# Nanobody variants against filamentous hemagglutinin

The target is filamentous hemagglutinin from Gammaproteobacteria, possibly a single domain of it.

Target sequence: MSASAAEHVQEGQVWHYQTRAGEESSQLYIVQIDRHEKLGPIYHIALDGLKLRNPNIEGGLQTDLPHLPIGEAALQSSVTQLISSGAPMPDVSEGYGHWKAAFDAGEGGIFTIPVGQAVGYIEEIVNQ

Starting nanobody, numbered sequentially rather than by an antibody scheme: EVQLVESGGGLVQAGGSLRLSCVASGITSNLFFVAWYRQPPGNERDWVATIFNGLPYYADSVKGRFTVSRDNAKNTLYLQMNSLEPEDTATYYCWDGLHDIWGQGTLVTVSS

The two are predicted to dock like this:
């Protein structure tokens, strides 16, 4: 059976998604998909076009989120329209490496909430 | 199925100490993004402390008095509360930020 458009999420794709207000130009990059026996697919995504308040950077405004690990249902509920396939992908290797080390040690996790909500929570952390 | 269950609340005199526990079940996040909040009687829910990626963060009102920690082997988040004052009286809630799930809360009452 052919999967729906949301079920055809593949590495190298760029998607529109349900963004936070004011970030409608943000695009979602499917950089890597890991397969996990219990969690199923783990999507490692990157976002551009953000307006994330971050007092720790010059100018206070972060436009990229270079790595976000998220589950299938949460990703499917977030994406809206495929933009392209086979696009050059942002480099997520540093963020992925940190995540992978924590995950393999039993200290990591993945988001199961929509992407926009996760971005909002991450913004709250960097302002704490 | 994911659940968070708080315990350890009760009545304590001002200046006392109390440790709250939050046991997570059905979660594979290993307490990666978890927090304590509290709601004083008749007031809004306030942030208390967070663990994100192993690092603790505290509201100014509790710094130096409260300590958040986790024991991943027991899948349990803790809040150690020292030097308690009547204004610490509240229902304390555990929250998981990866899943947006709340516990049911545990009442802490600090008497003068």
């Amino acid at each position: 059976m052919s999967a729906s458009a949301a079920e055809h999420v593949q590495e190298g794709q760029v998607w529109h998604y349900q963004t936070r207000a004011g970030e409608e130009s943000s695009q979602l990059y499917i950089v890597q998909i890991d397969r996990h026996e219990k969690l199923g697919p783990i999507y490692h995504i990157a976002l551009d076009g953000l307006k994330l308040r971050n007092p720790n950077i010059e100018g206070g405004l972060q436009t990229d989120l270079p790595h976000l690990p998220i589950g299938e249902a949460a990703l499917q509920s977030s994406v809206t329209q495929l933009i392209s396939s086979g696009a050059p992908m942002p480099d997520v290797s540093e963020g992925y490496g940190h995540w992978k080390a924590a995950f393999d040690a039993g200290e990591g996790g993945i988001f199961t909430i929509p992407v926009g909500q996760a971005v909002g929570y991450i913004e709250e952390i960097v302002n704490q | 199925e994911v659940q968070l269950v708080e315990s350890g609340g009760g009545l304590v005199q001002a200046g006392g100490s109390l440790r709250l526990s939050c046991v997570a079940s059905g979660i594979t996040s290993n307490l990666f993004f978890v927090a304590w909040y509290r709601q004083p009687p008749g007031n809004e829910r306030d942030w208390v402390a967070t663990i994100f990626n192993g690092l603790p963060y505290y509201a100014d009102s509790v710094k130096g008095r409260f300590t958040v920690s986790r024991d991943n082997a027991k899948n349990t988040l803790y809040l150690q509360m020292n030097s308690l004052e009547p204004e610490d009286t509240a229902t304390y809630y555990c929250w998981d930020g990866l899943h947006d799930i709340w516990g049911q809360g545990t009442l802490v009452t600090v008497s003068s």

All structures and binding effects described here are computed predictions, not experimental observations.

## T28L

T28L, in CDR1, has this predicted consequence for complex formation: a gain. Leucine keeps threonine's contact with the target's L39, while the binder's N30 loses touch with target G106 and E107. A longer, nonpolar side chain plausibly suits L39 better, although no new contact accounts for the gain. The variant becomes the incumbent, the best design so far.

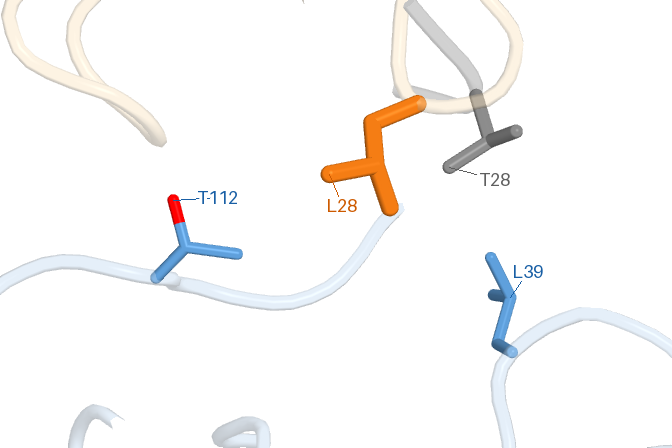
T28L near target L39 and T112, with the old side chain gray, the new one orange and target residues blue. Each close-up shows one of several predicted models, with close polar atoms joined by dashes; the text goes by what most predictions agree on, which may be fewer bonds.

## F32I/Y57T

With F32I in CDR1 and Y57T in CDR2 installed, the nanobody is predicted to be a superior binder. F32 lay against target G108, and I32 touches E107 as well. Y57 rested on target I125 and Q128, whereas the smaller T57 only grazes Q128. Elsewhere, the binder's L28 reaches target I110 and its T50 gains a hydrogen bond to Q128. Removing the tyrosine ring may make room for that bond, but neither replacement can be credited alone. Both are carried forward.

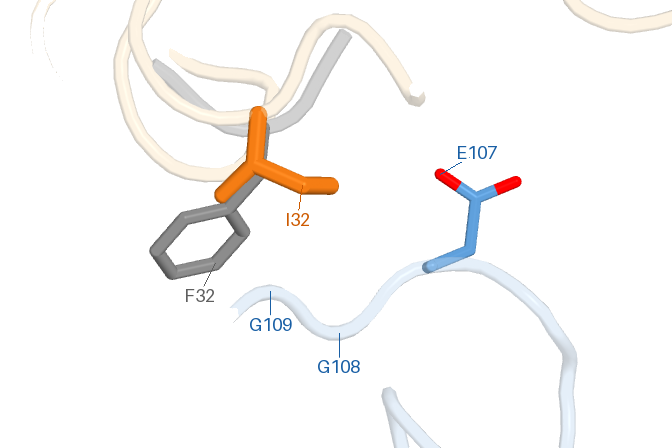
F32I beside target E107, G108 and G109.

## F33L/F52Y

Relative to the incumbent, F33L in CDR1 with F52Y in CDR2 weakens the predicted association. F33 spans a hydrophobic patch formed by target F111, Y121 and I125, of which L33 reaches only I125. Y52 meets I125 just as F52 did. The lost aromatic contacts at position 33 are the likelier cause, though the added hydroxyl at 52 may contribute. The incumbent stays.

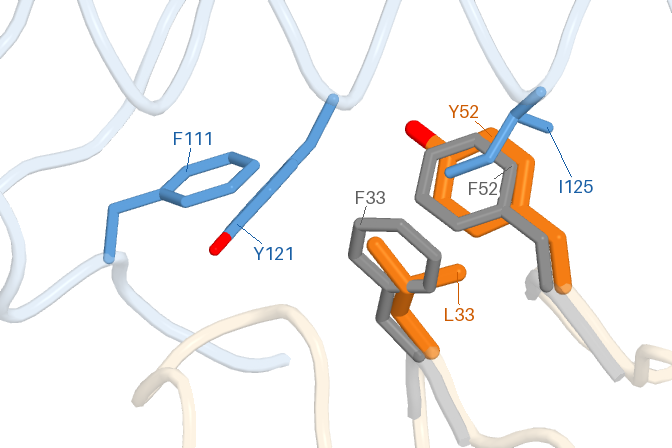
F33L/F52Y with target F111, Y121 and I125.

## I27D/F33Y

Introduced into CDR1 of the incumbent, I27D/F33Y produces a large loss in predicted binding. I27 lay along target K38, but D27 merely brushes K38 and L39, forming no salt bridge despite its opposite charge to the lysine. Y33 keeps target Y121 and I125 and loses F111.

The pose also shifts. The binder's S29 picks up target L39 and a backbone hydrogen bond with I110, and its N30 touches T112. In exchange, L28 leaves L39 and I110, and N30 loses its hydrogen bond to the G108 backbone. The new contacts apparently fail to compensate, and the pair is dropped.

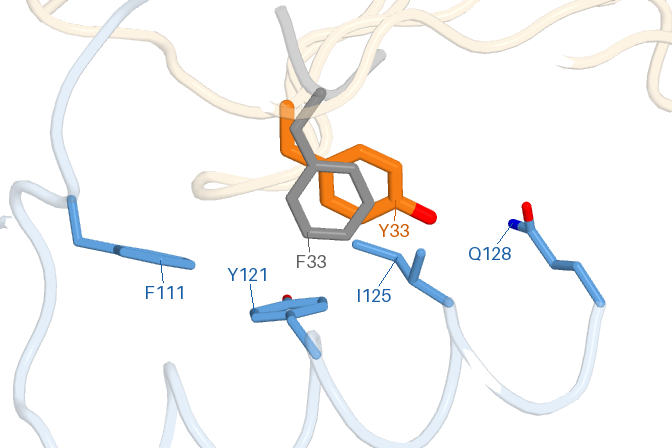
F33Y among target F111, Y121, I125 and Q128.

## F33W/D100Q

The F33W/D100Q variant is expected to bind far more weakly than the incumbent. It cannot be placed reliably on the target, so its contacts are unknown. Tryptophan may be too bulky for the F111/Y121/I125 patch that F33 covers. In CDR3, glutamine lengthens and neutralizes D100, which hydrogen-bonds to target Q117 and Y121. Either could be responsible, and neither is kept.

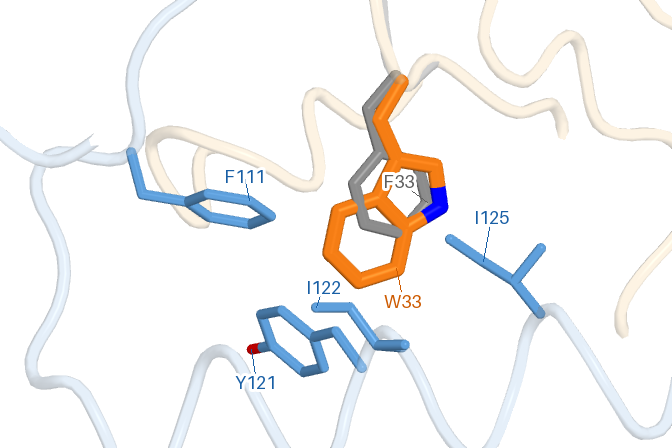
F33W laid onto the incumbent's pose, near target F111, Y121, I122 and I125.

## N30K/F52M

For N30K in CDR1 with F52M in CDR2, the computed consequence is a large loss of binding. No dependable pose emerges. In the incumbent, N30 hydrogen-bonds to the backbone of target G108, and F52 rests on target I125. A long, charged lysine may not reproduce the short amide's bond, and methionine trades a flat ring for a flexible chain. The effects cannot be separated, and the incumbent stands.

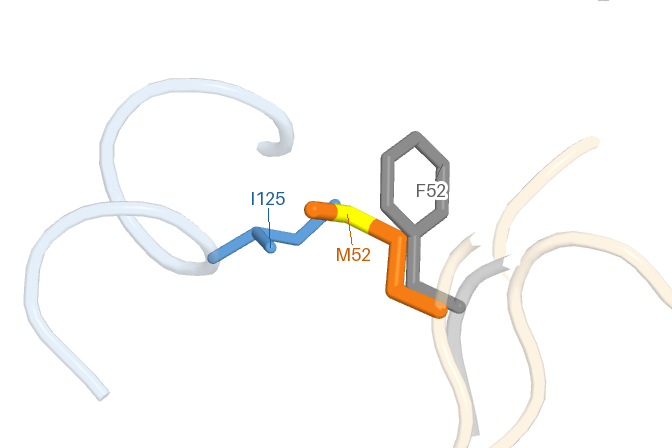
F52M laid onto the incumbent's pose, next to target I125.

## L28V

With L28V installed in CDR1, the design is modelled as an inferior binder. L28 touches target L39 and I110, while the shorter valine reaches only L39. Two framework interactions with target E107 also disappear: a salt bridge from the binder's R70 and a hydrogen bond from its N72. Reaching I110 may help seat this whole side of the nanobody. Leucine is retained.

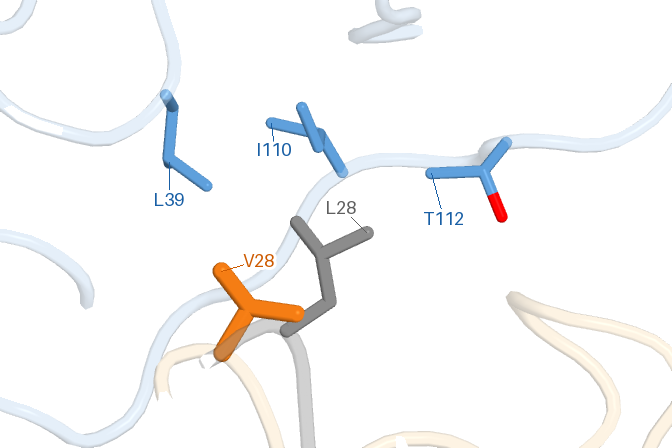
L28V near target L39, I110 and T112.

## L98R/D100T

Against the incumbent, the CDR3 pair L98R/D100T greatly weakens the predicted association. The variant has no trustworthy pose. L98 normally lies across target G109, I110 and F111 and makes a backbone-to-backbone hydrogen bond with T112. Arginine would bring a charge to that largely nonpolar stretch, while threonine removes the carboxylate with which D100 engages target Q117 and Y121. Both are plausible costs, and the pair is discarded.

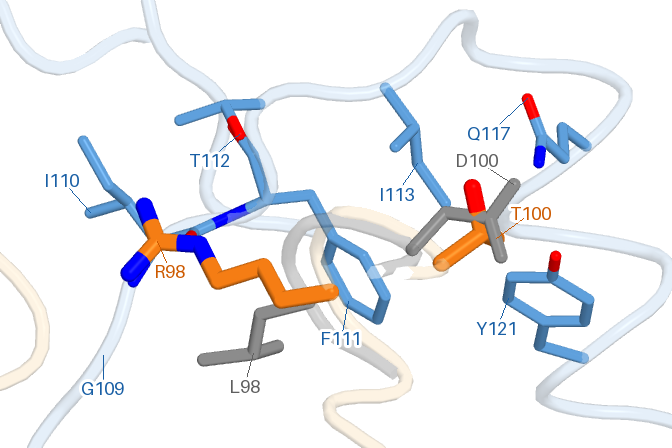
L98R/D100T laid onto the incumbent's pose, with target G109 through I113, Q117 and Y121.

## F52P

Introduced alone, F52P produces a large loss in expected binding. The modelled complex becomes too uncertain to read. Proline removes the ring that rested on target I125 and also restricts the CDR2 backbone, so the damage could come from lost contact, a distorted loop or both. F52 stays.

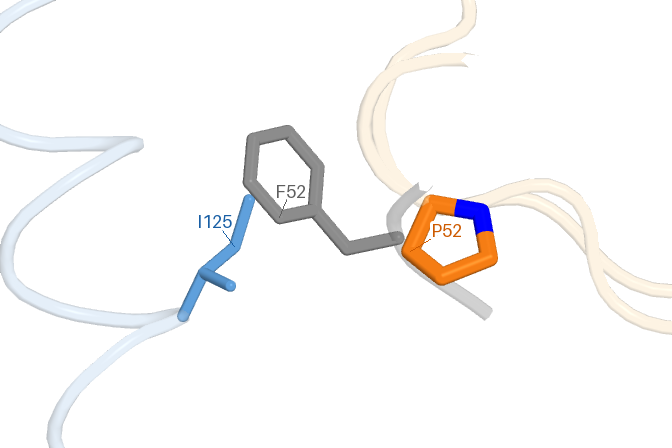
F52P beside target I125.

## F33Y

The single F33Y variant is predicted to be a much weaker binder than the incumbent. It settles into no reliable pose, although it adds only a hydroxyl to the CDR1 ring. The patch of target F111, Y121 and I125 may offer that group neither room nor a polar partner. This replacement could by itself account for the loss with I27D/F33Y, leaving the effect of I27D unresolved. It is not kept.

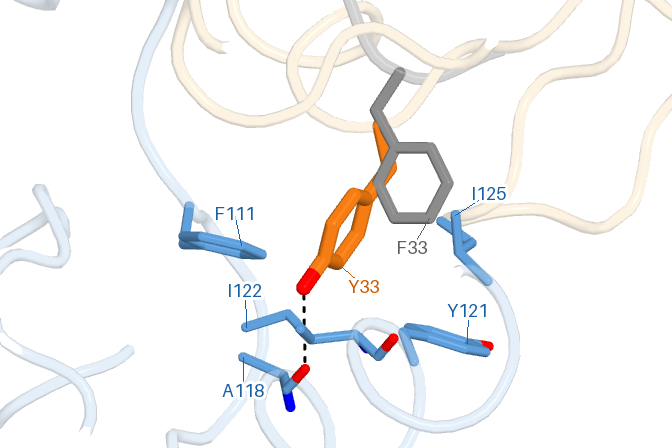
F33Y with target F111, A118, Y121, I122 and I125.

## F33W

F33W on its own has this predicted consequence: a large loss of binding. Again the nanobody cannot be positioned with confidence, so D100Q is not needed to explain the earlier double variant. Together, the replacements at 33 suggest a close fit against target F111, Y121 and I125: leucine covers too little, while tyrosine and tryptophan add more than the site accepts. F33 remains.

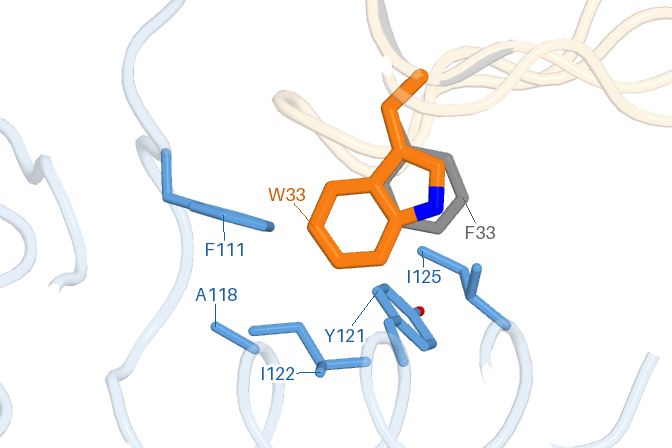
F33W laid onto the incumbent's pose, among target F111, A118, Y121, I122 and I125.

## L28N/I32F

With L28N/I32F installed in CDR1, the nanobody is expected to be a superior binder. N28 keeps the contact with target L39 and exchanges leucine's nonpolar contact with I110 for a hydrogen bond to that residue's backbone. The restored F32 touches target A102 and G108, where I32 touched E107 and G108. The binder's N30 regains G106 and E107, and its N72 now rests against E107.

An amide of about leucine's size seems well suited to a loop with exposed backbone, though the ring at 32 may share the credit. This variant becomes the incumbent, with T57 still in place.

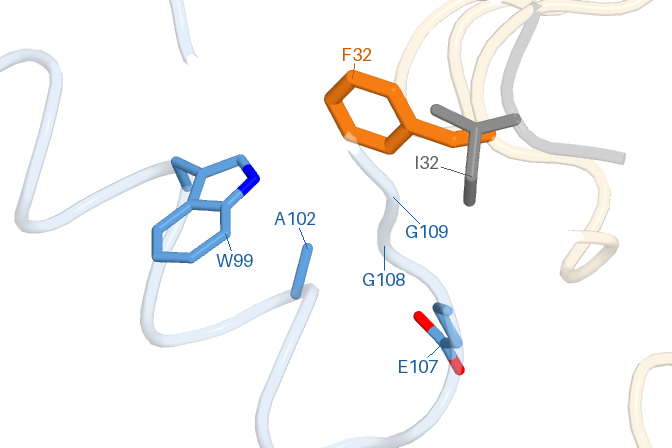
I32F near target W99, A102, E107, G108 and G109.

## L98I

Relative to the new incumbent, L98I in CDR3 sharply weakens the computed association. Isoleucine nevertheless keeps leucine's contacts with target G109, I110 and F111 and its backbone hydrogen bonding to T112, and the binder's F32 even gains G109. The contacts do not explain the result. Branching closer to the backbone might strain the loop, but that is conjecture. L98 is kept.

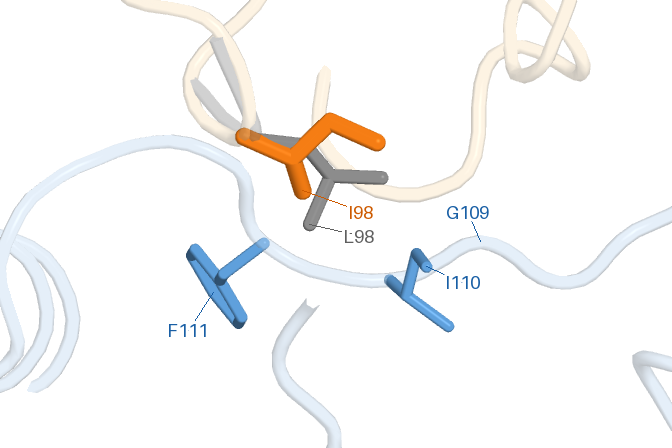
L98I against target G109, I110 and F111.

## N28H/N30H

Introduced into CDR1, N28H/N30H produces a loss in predicted binding. H28 touches target L39, I110 and T112 but lacks asparagine's hydrogen bond to the I110 backbone. H30 keeps target E107 and G108, losing G106 and the bond to the G108 backbone. The rings thus maintain contact without the hydrogen bonds, which probably explains the cost, though its division between the positions is unknown. Both asparagines stay.

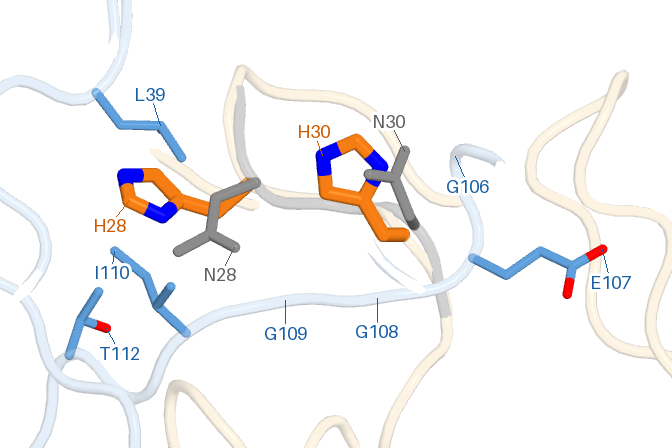
N28H/N30H with target L39, G106 through I110, and T112.

## N28S

The N28S variant is modelled as a weaker binder than the incumbent. Serine makes no lasting contact with the target, giving up both L39 and the I110 backbone bond. The binder's N72 also lets go of target E107, as it did with L28V. Polarity alone appears insufficient at this CDR1 position, where the side chain also needs reach. N28 is retained.

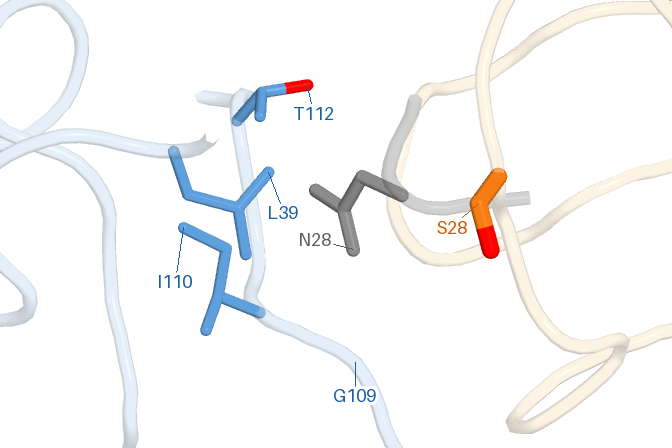
N28S near target L39, G109, I110 and T112.

## H99E/D100I

For the CDR3 pair H99E/D100I, the predicted consequence is a loss of binding. E99 still touches target T112 but lacks histidine's hydrogen bond to it. I100 lies against target I113 and Y121, forfeiting aspartate's bonds to Q117 and Y121. The binder's N72 also loses its bond to target E107. Added nonpolar contact seems not to repay these polar losses, and the incumbent holds.

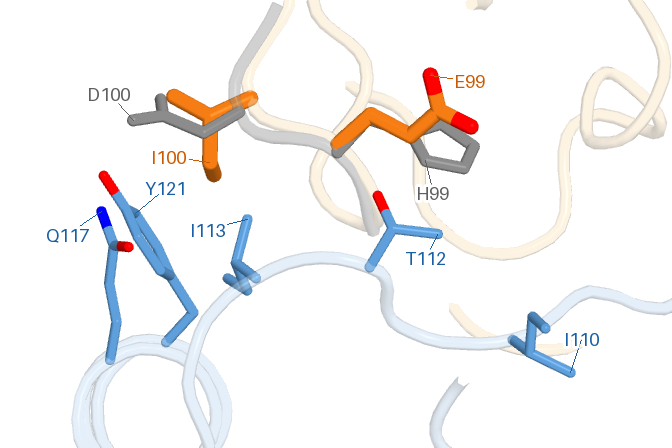
H99E/D100I with target I110, T112, I113, Q117 and Y121.

## T57S

With T57S installed in CDR2, the design is predicted to be about an equivalent binder. In this incumbent, T57 both touches target Q128 and hydrogen-bonds to it, and serine does the same. Threonine's methyl group therefore seems to add little. T57 stays.

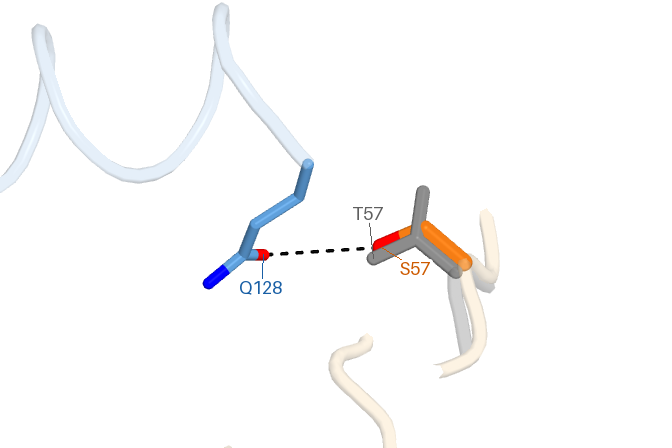
T57S beside target Q128.

## What this target wants from a binder

The best design overall is the incumbent established by L28N/I32F: EVQLVESGGGLVQAGGSLRLSCVASGINSNLFFVAWYRQPPGNERDWVATIFNGLPTYADSVKGRFTVSRDNAKNTLYLQMNSLEPEDTATYYCWDGLHDIWGQGTLVTVSS

It differs from the start only by T28N/Y57T, since position 32 has returned to phenylalanine. Its modelled interface is confident, and its predicted binding is far better than the starting design's.

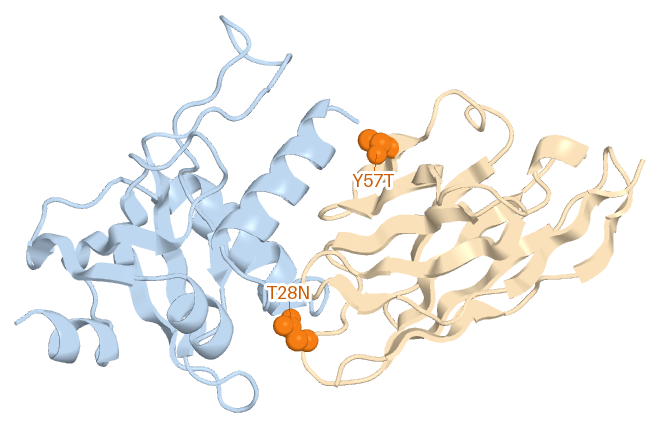
The whole final complex, with the target pale blue, the binder pale orange and the side chains that differ from the start as orange spheres.

The predictions favor a closely fitted hydrophobic center. The binder's F33 covers target F111, Y121 and I125, flanked by F52 on I125 and W95 on Y121. Its L98 lies along target G109 to F111 and pairs backbones with T112. Phenylalanine is favored at 33 and 52 and leucine at 98, while F33Y, F33W, F52P and L98I each carry a large predicted cost.

Around that center, the predictions favor well-placed hydrogen bonds. The binder's N28 and N30 bond to the target backbone at I110 and G108, its H99 to T112, and its D100 to Q117 and Y121. A small hydroxyl side chain at 57, threonine or serine, joins T50 in bonding to target Q128. Framework R70 and N72 hold target E107, while I27 and F32 add nonpolar contact, though these positions are not tested in isolation.

The models disfavor shortening position 28, altering the size or polarity of the ring at 33, and trading hydrogen bonds for bulk. Even a replacement that preserves every contact can lower predicted binding.